The target is a MafI family immunity protein from Pseudomonas sp. M47T1, or possibly one domain of it. The site is a largely helical surface that mixes hydrophobic and charged side chains, and the binder is a nanobody with three variable loops, CDR1 to CDR3.

Target: MTVYDKIVLTFGRKFEGRLLPEILEGAMNYVGHGEARLAFEILCDHIAEHDVVITLAEYNEAIILAEEMGSNFEELPFVYIRKNLVVD

Starting nanobody: QVQLQESGGGLVQPGGSLRLSCAASGSTFSNFLMGWYRQDPGKGRELVALISKKGTTDYAGSVKGRFTISRDNAKNTVYLEMSSLKPEDTAVYYCNAQRLTEDGDLEEFWGQGTQVTVSS

Predicted complex (target, then binder):
């Protein structure tokens, strides 16, 4: 298990109760297959698609994770995610 | 331990410009996601602009096209260039720094804030 596997799993667990369990598990299953970046990218897609309300801290963590794992920021749905941002 | 010190706030007329600076000390500046936030009295802090360690920027819709965030890693300083200022931009502006530690924990540091007032 890489450091990013742990970080992505921990990040994903924050959305228990805000995403349906089967949707969240479906994304997080990719971590166990060595696809932590893909898991993260799918999770971001779900957060945007389901209008999940997220905190500023969670949004900032997602920005950092995208950069650390080499995701293309412009292909991720951050413009949609931040529409449901709340101040923590 | 990172310490952040904002400067450059003040009183300006509508349509005017200001440049905010945030100097960081106590750690390597280049590894941080840097940001500017602002707060009206009685409200929470809202995101204004972010700049990643690789220079990727993100802006609140209300300031996009008017504000520019930049960083100078050699000077351990992040800047917010504000133009076409409006009374709605009146707030205390805070510098923020965040990073993931080697253990995967999120570290976060705040400055003390600098007042920007846009008034006739």

Every structure and binding outcome here is a computed prediction, not a measurement. Numbering runs sequentially along each chain and follows no antibody scheme. Edited residues always belong to the binder, and the residues they touch belong to the target. The starting nanobody is the first running best.

## Mutant 1

Lys53 in CDR2 forms a salt bridge with Glu68 and a backbone hydrogen bond to Glu67, while Gln98 in CDR3 rests on Asn60. Are p.Lys53Ala and p.Gln98Ala bad news for binding?

Result: No, predicted binding rises sharply, and this becomes the running best. Ala53 keeps only the backbone bond, and Ala98 grazes Ile64. The binder's Tyr59, Leu100 and Leu106 gain contacts with the target's Arg82, Glu61 and Ala57, respectively. Smaller side chains may let the surfaces settle together, though neither edit can be credited alone.

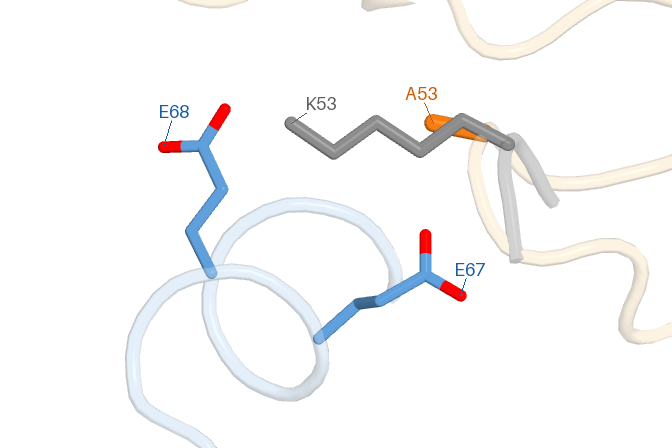
The p.Lys53Ala edit near Glu67 and Glu68, with the old side chain gray, the new one orange and target residues blue. These views use one predicted model apiece and draw its polar contacts as dashes; the text counts only contacts that most of the models share.

## Mutant 2

In CDR2, Ser52 hydrogen-bonds to Glu67 and Gly55 brushes it. Gly104 in CDR3 grazes Ile7 and Glu61. What happens to binding with p.Ser52Leu, p.Gly55Arg and p.Gly104Gln?

Result: Predicted binding falls steeply, and no reliable pose emerges. All three edits add bulk, so crowding is a plausible cause.

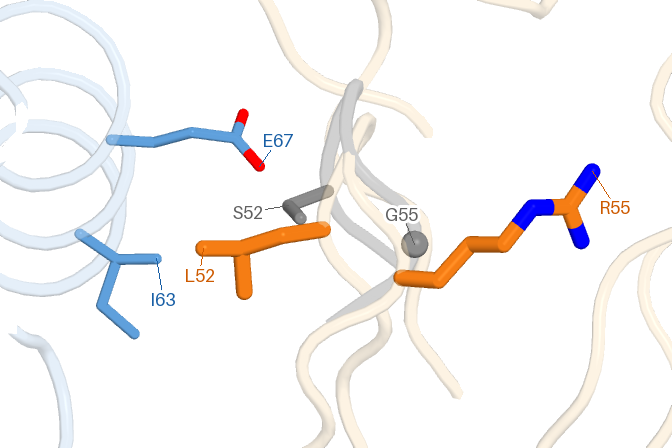
The p.Ser52Leu and p.Gly55Arg edits with target Ile63 and Glu67.

## Mutant 3

In CDR2, Thr56 lies against Phe73, while Asp58 hydrogen-bonds to target Tyr59 and forms a salt bridge with Arg82. Leu100 in CDR3 contacts Glu61, Ile64 and Leu65. Do p.Thr56Ile, p.Asp58Asn and p.Leu100Arg disrupt association?

Result: Yes, modelled association is badly disrupted. Ile56 stays on Phe73, Asn58 hydrogen-bonds to Arg82, and Arg100 touches Ile7 and pairs with Glu61 and Glu68. These new salt bridges apparently cannot replace the old one and the leucine's hydrophobic packing.

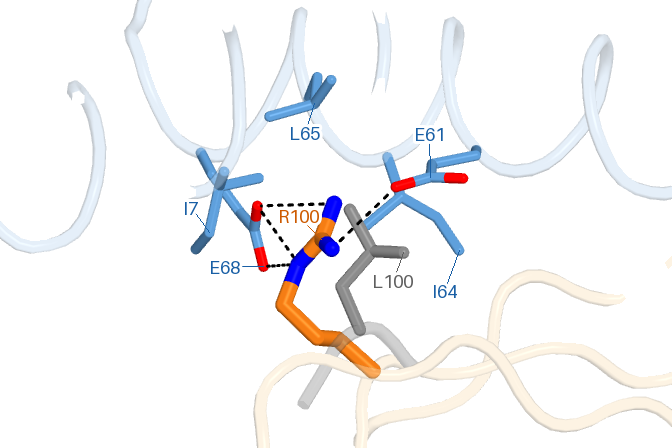
The p.Leu100Arg edit among target Ile7, Glu61, Ile64, Leu65 and Glu68.

## Mutant 4

Thr56 rests on Phe73. In CDR3, Asp103 skims Lys6, and Leu106 lies against Ala57 and Glu61. Do p.Thr56Arg, p.Asp103Tyr and p.Leu106His spell trouble?

Result: Yes, predicted binding suffers greatly. Without a trustworthy pose, no single edit can be blamed.

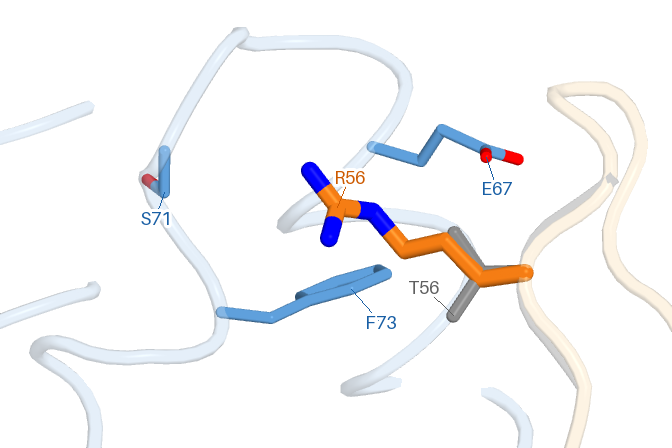
The p.Thr56Arg edit, laid onto the earlier pose, with target Glu67, Ser71 and Phe73.

## Mutant 5

Lys54 in CDR2 leans on Glu67 and hydrogen-bonds to it through the backbone. How does binding respond to p.Lys54Tyr?

Result: Expected binding drops sharply, and the pose becomes uncertain. A flexible, positive side chain probably suits this acidic spot better than a rigid ring.

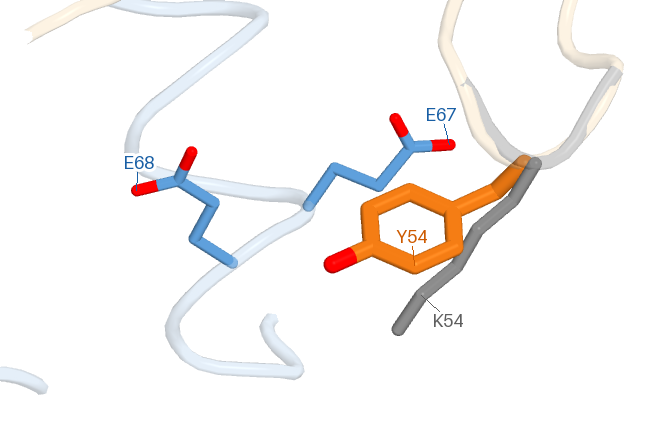
The p.Lys54Tyr edit, laid onto the earlier pose, with target Glu67 and Glu68.

## Mutant 6

Ser52 offers its small hydroxyl to Glu67. Does p.Ser52Arg disrupt association?

Result: Yes, severely, in the prediction. Arg52 presses on Glu67 and Phe73 without a hydrogen bond or salt bridge. The binder's Thr56 loses Phe73, and its Tyr59 loses Arg82. Arginine seems too long here, despite its complementary charge.

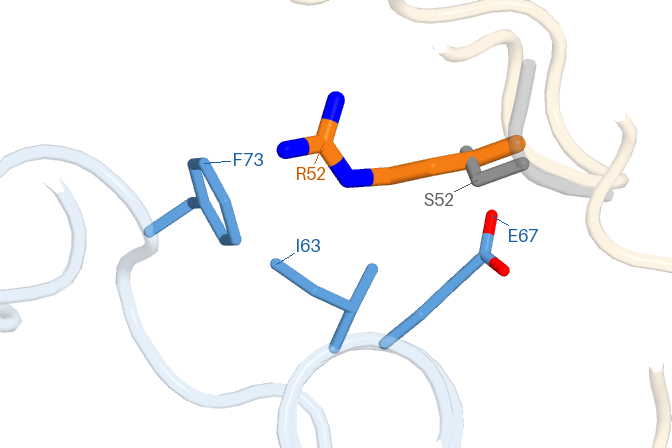
The p.Ser52Arg edit with target Ile63, Glu67 and Phe73.

## Mutant 7

Gly104 makes only glancing contact with Ile7 and Glu61. Is p.Gly104Ala bad news?

Result: Yes, predicted binding suffers heavily. Ala104 settles against Ile7, while over in CDR2, Ala53 loses its bond to Glu67 and Thr56 gains one. Even a methyl group may shift the binder, or the loop may need glycine's backbone freedom.

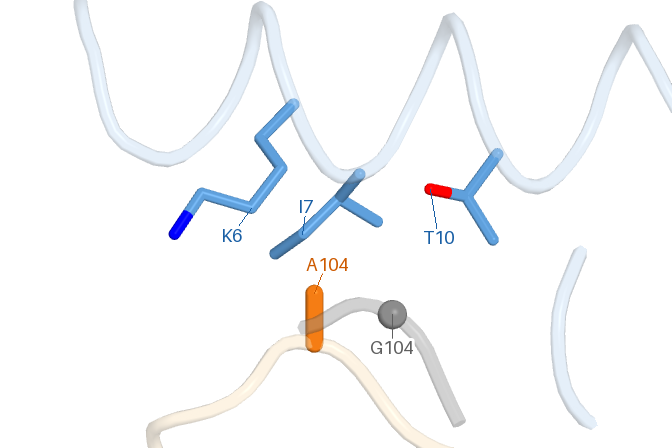
The p.Gly104Ala edit with target Lys6, Ile7 and Thr10.

## Mutant 8

Asp58 links to the target's Tyr59 and Arg82, and Gly104 sits lightly by Ile7 and Glu61. What follows from p.Asp58Asn with p.Gly104Leu?

Result: Computed binding decreases greatly, with no dependable pose. Losing the glycine could be enough, and removing the charge facing Arg82 may add to the cost.

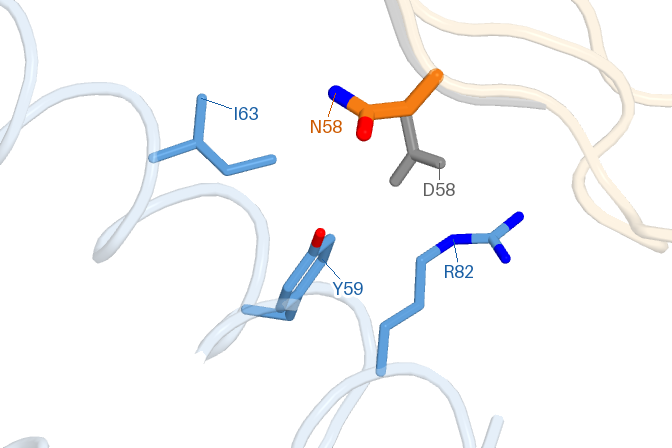
The p.Asp58Asn edit, laid onto the earlier pose, with target Tyr59, Ile63 and Arg82.

## Mutant 9

Ser52 holds Glu67 by a hydrogen bond. Does p.Ser52Thr interfere with association?

Result: No, predicted association is promoted, and this becomes the running best. Thr52 keeps the bond and adds packing against Glu67 and Phe73. Its methyl group likely fills a small space without sacrificing the hydroxyl.

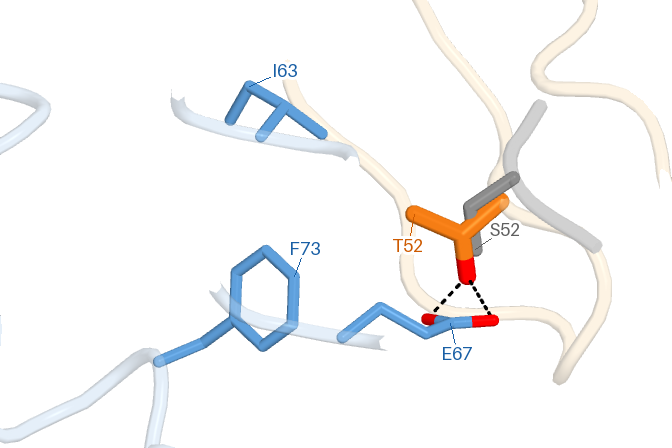
The p.Ser52Thr edit with target Ile63, Glu67 and Phe73.

## Mutant 10

Thr57 in CDR2 has no stable partner, and Leu106 rests on Ala57 and Glu61. Are p.Thr57Lys and p.Leu106Tyr bad for binding?

Result: No, the prediction is roughly neutral, so neither edit is kept. Lys57 finds no partner either. Tyr106 adds packing and a hydrogen bond at Asn60, but the binder's Leu100 loses Glu61, perhaps offsetting the gain.

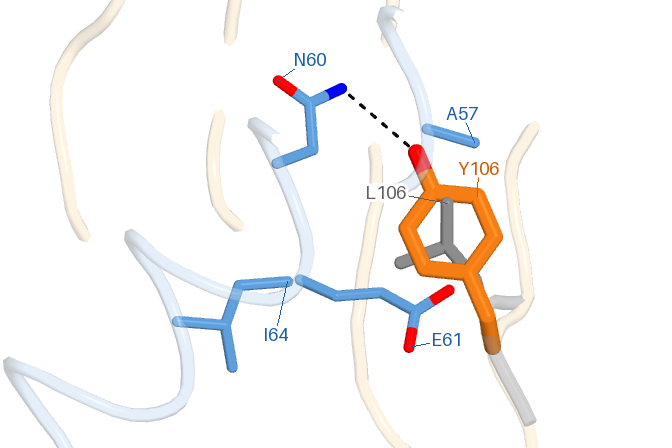
The p.Leu106Tyr edit with target Ala57, Asn60, Glu61 and Ile64.

## Mutant 11

Asp58 touches and hydrogen-bonds to target Tyr59, besides pairing with Arg82. What happens with p.Asp58Gln?

Result: Predicted binding decreases. Gln58 still bonds to target Tyr59 and reaches the backbone of Phe73, but merely rests against Arg82. The binder's Leu47 also loses target Tyr59. An extra hydrogen bond seems a poor substitute for the salt bridge.

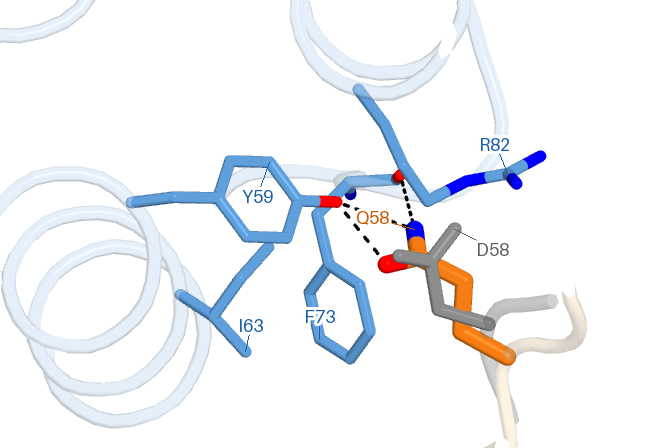
The p.Asp58Gln edit with target Tyr59, Ile63, Phe73 and Arg82.

## Mutant 12

Thr56 sits against Phe73. Does p.Thr56Ile disrupt association?

Result: No, modelled association is about the same, and the edit is not kept. Ile56 preserves the contact, although the binder's Thr52 loses its own with Phe73. Either branched side chain appears adequate, which points to the other two edits in mutant 3.

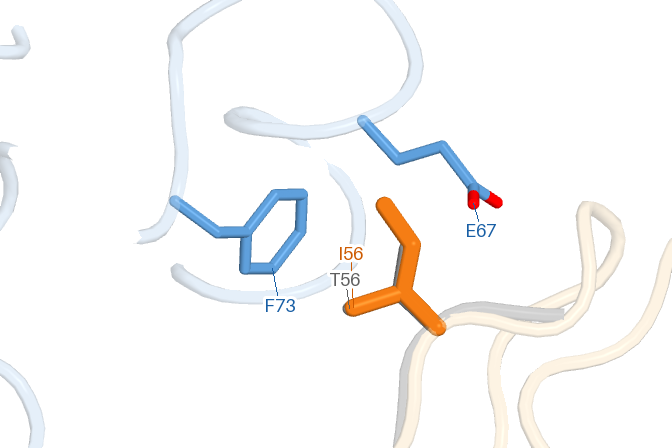
The p.Thr56Ile edit with target Glu67 and Phe73.

## Mutant 13

Ala53 bonds to Glu67 through its backbone. Is p.Ala53Glu bad news?

Result: No, it is neutral in the prediction, and Ala53 stays. Glu53 brings a like charge close to Glu67 but keeps the backbone bond, which probably matters more here than the side chain.

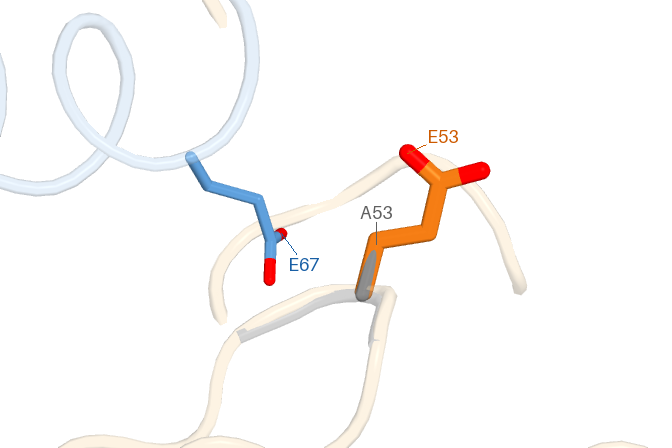
The p.Ala53Glu edit beside target Glu67.

## Mutant 14

Phe29 in CDR1 has no lasting contact. In CDR3, Leu106 lies on Ala57 and Glu61, and Glu108 brushes Asn60. What do p.Phe29Ile, p.Leu106Tyr and p.Glu108Gly do to binding?

Result: Predicted binding increases, and all three edits enter the running best. Tyr106 again adds packing and a hydrogen bond at Asn60, while Ile29 and Gly108 make no steady contact. In the binder's framework, Tyr37 gives up its bond to Asn60 and joins Arg45 against Val87, and Arg45 gains a backbone hydrogen bond with Asp88. Since tyrosine brought no gain in mutant 10, the combination may matter.

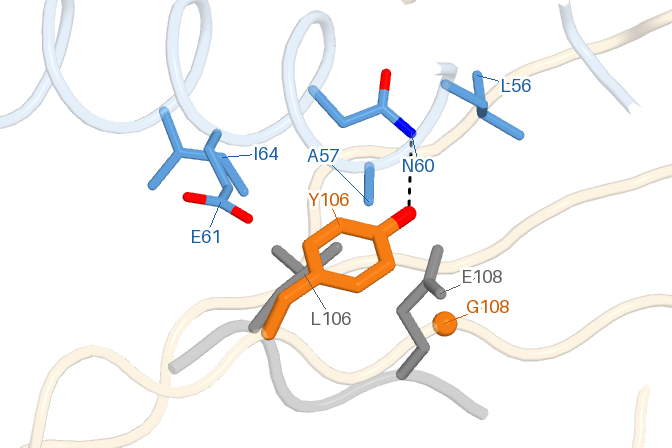
The p.Leu106Tyr and p.Glu108Gly edits with target Leu56, Ala57, Asn60, Glu61 and Ile64.

## Mutant 15

Ala53 makes its backbone bond to Glu67, Gly55 skims that residue, and Leu100 covers Glu61, Ile64 and Leu65. Do p.Ala53Ser, p.Gly55Arg and p.Leu100Ser disrupt association?

Result: Yes, computed association weakens. None of the new residues holds a contact, and the binder's Leu33, Lys54 and Ala98 each lose one. Uncovering the hydrophobic patch is a likely cost, though the CDR2 edits may contribute.

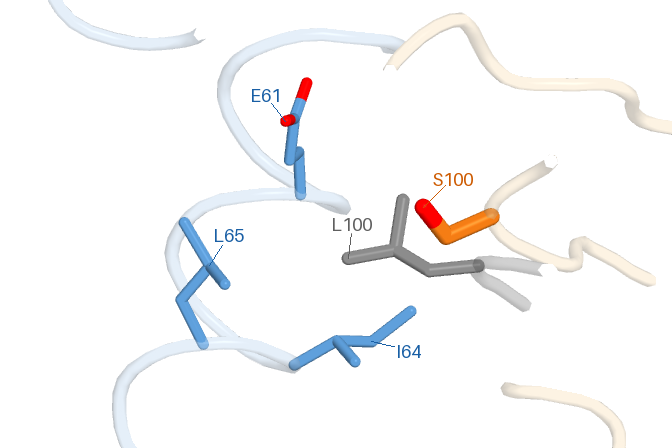
The p.Leu100Ser edit with target Glu61, Ile64 and Leu65.

## Mutant 16

Ala53 bonds to Glu67, and Asp58 to target Tyr59 and Arg82. Tyr106 lies across Ala57, Asn60 and Glu61, hydrogen-bonding to Asn60. Are p.Ala53Ser, p.Asp58Ile and p.Tyr106Leu bad news?

Result: Yes, predicted binding suffers greatly. Ser53 adds a bond to Glu67, but Ile58 trades both polar links for contact with Ile63, and Leu106 cannot bond to Asn60. The binder's Arg45 also loses its hydrogen bond and salt bridge with Asp88. The lost polar links probably outweigh the gains.

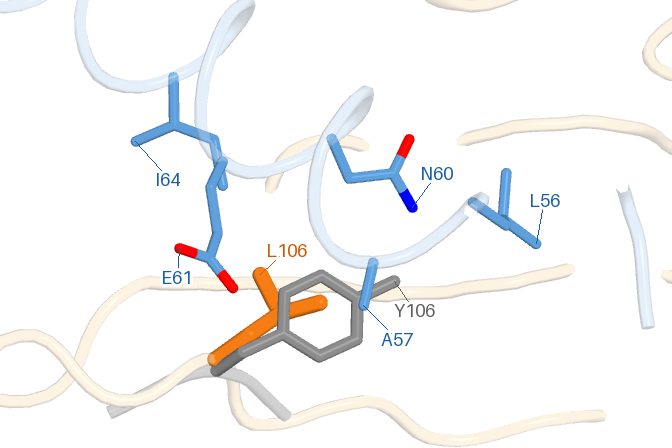
The p.Tyr106Leu edit with target Leu56, Ala57, Asn60, Glu61 and Ile64.

## Mutant 17

Leu50 in CDR2 rests on target Tyr59. What happens to binding with p.Leu50Met?

Result: Expected binding stays about level, and Leu50 remains. Met50 contacts Ile63 and Phe73 instead, while the binder's Tyr59 loses its bond to Arg82. One hydrophobic contact seems to stand in for another.

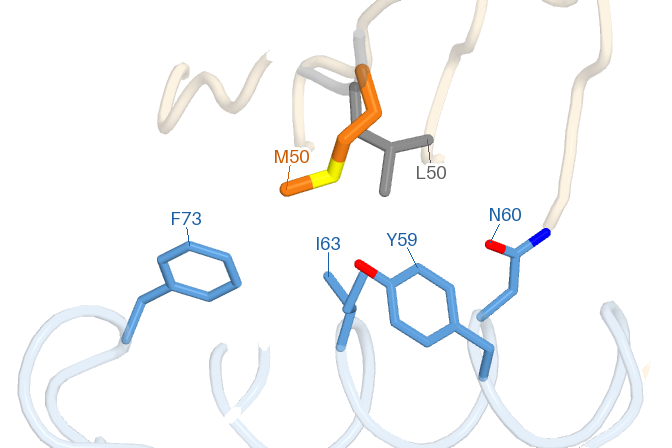
The p.Leu50Met edit with target Tyr59, Asn60, Ile63 and Phe73.

## Mutant 18

Thr57 has no steady contact with the target. Does p.Thr57Lys disrupt association?

Result: No, predicted association is essentially unaffected, and the edit is dropped. Lys57 only grazes Phe73, so this position probably contributes little.

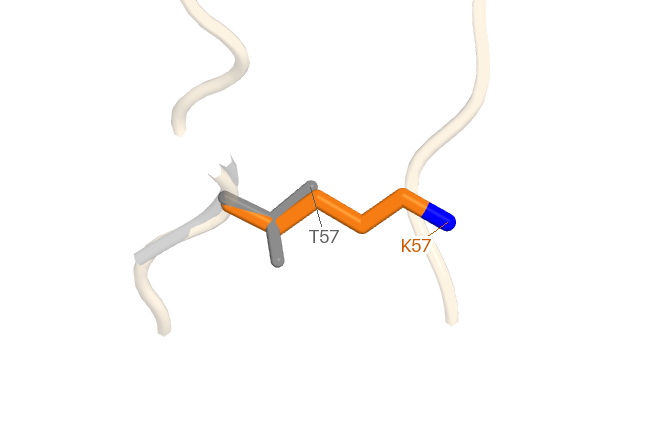
The p.Thr57Lys edit, with no target residue close enough to draw.

## Mutant 19

Tyr106 spans Ala57, Asn60 and Glu61, with its hydrogen bond to Asn60. Is p.Tyr106Leu alone bad for binding?

Result: Yes, predicted binding suffers. Leu106 touches the same residues without the bond. The binder's Tyr37 regains its bond to Asn60, but both it and Arg45 leave Val87. Tyrosine therefore helps in this setting, perhaps by engaging Asn60 and freeing the framework to reach Val87.

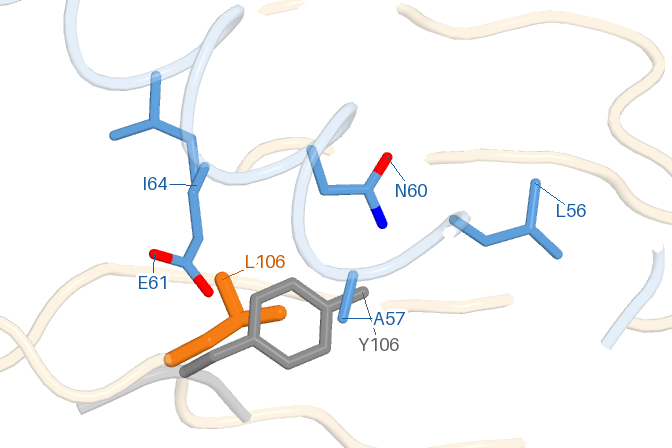
The p.Tyr106Leu edit with target Leu56, Ala57, Asn60, Glu61 and Ile64.

## The overall best

Mutant 14 is the best design, with a confidently modelled interface and far better predicted binding than the start. It carries p.Phe29Ile, p.Ser52Thr, p.Lys53Ala, p.Gln98Ala, p.Leu106Tyr and p.Glu108Gly.

Final nanobody: QVQLQESGGGLVQPGGSLRLSCAASGSTISNFLMGWYRQDPGKGRELVALITAKGTTDYAGSVKGRFTISRDNAKNTVYLEMSSLKPEDTAVYYCNAARLTEDGDYEGFWGQGTQVTVSS

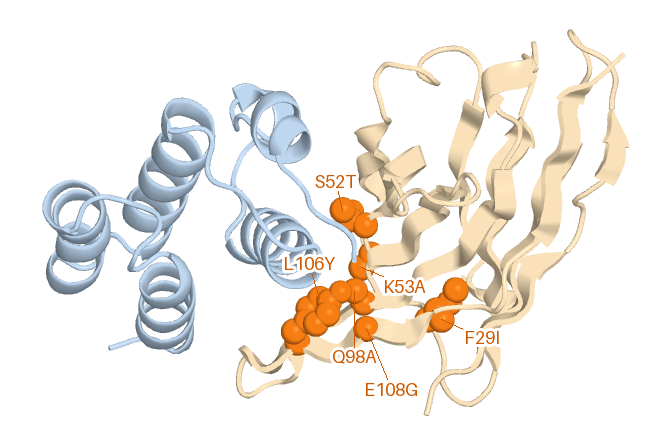
The whole final complex, with the target pale blue, the binder pale orange and the side chains that differ from the start as orange spheres.

What does this target want from a binder? In CDR2, the predictions favor surrounding the target's Glu67 with a small hydroxyl-bearing residue at 52, preferably threonine, backbone bonds from 53 and 54, and lysine at 54. They favor aspartate at 58, facing the target's Tyr59 and Arg82. Threonine or isoleucine at 56 suits the target's Phe73, leucine or methionine serves at 50, and 57 appears tolerant.

In CDR3, they favor leucine at 100 over the target's Ile64 and Leu65, glycine at 104, and, in the final setting, tyrosine at 106 bonding to the target's Asn60. Alanine at 98 helps as part of a pair with alanine at 53. The binder's Leu33 covers the target's Ile63 and Ile64, and framework Tyr37, Arg45 and Trp110 gather around the target's Leu56, Val87 and Asp88, though none of these binder residues is tested by an edit.

The predictions argue against bulk at binder position 52, an aromatic ring at 54, any side chain at 104 and loss of the negative charge at 58. Polar replacements at 100 also look unfavorable, although they appear only alongside other edits.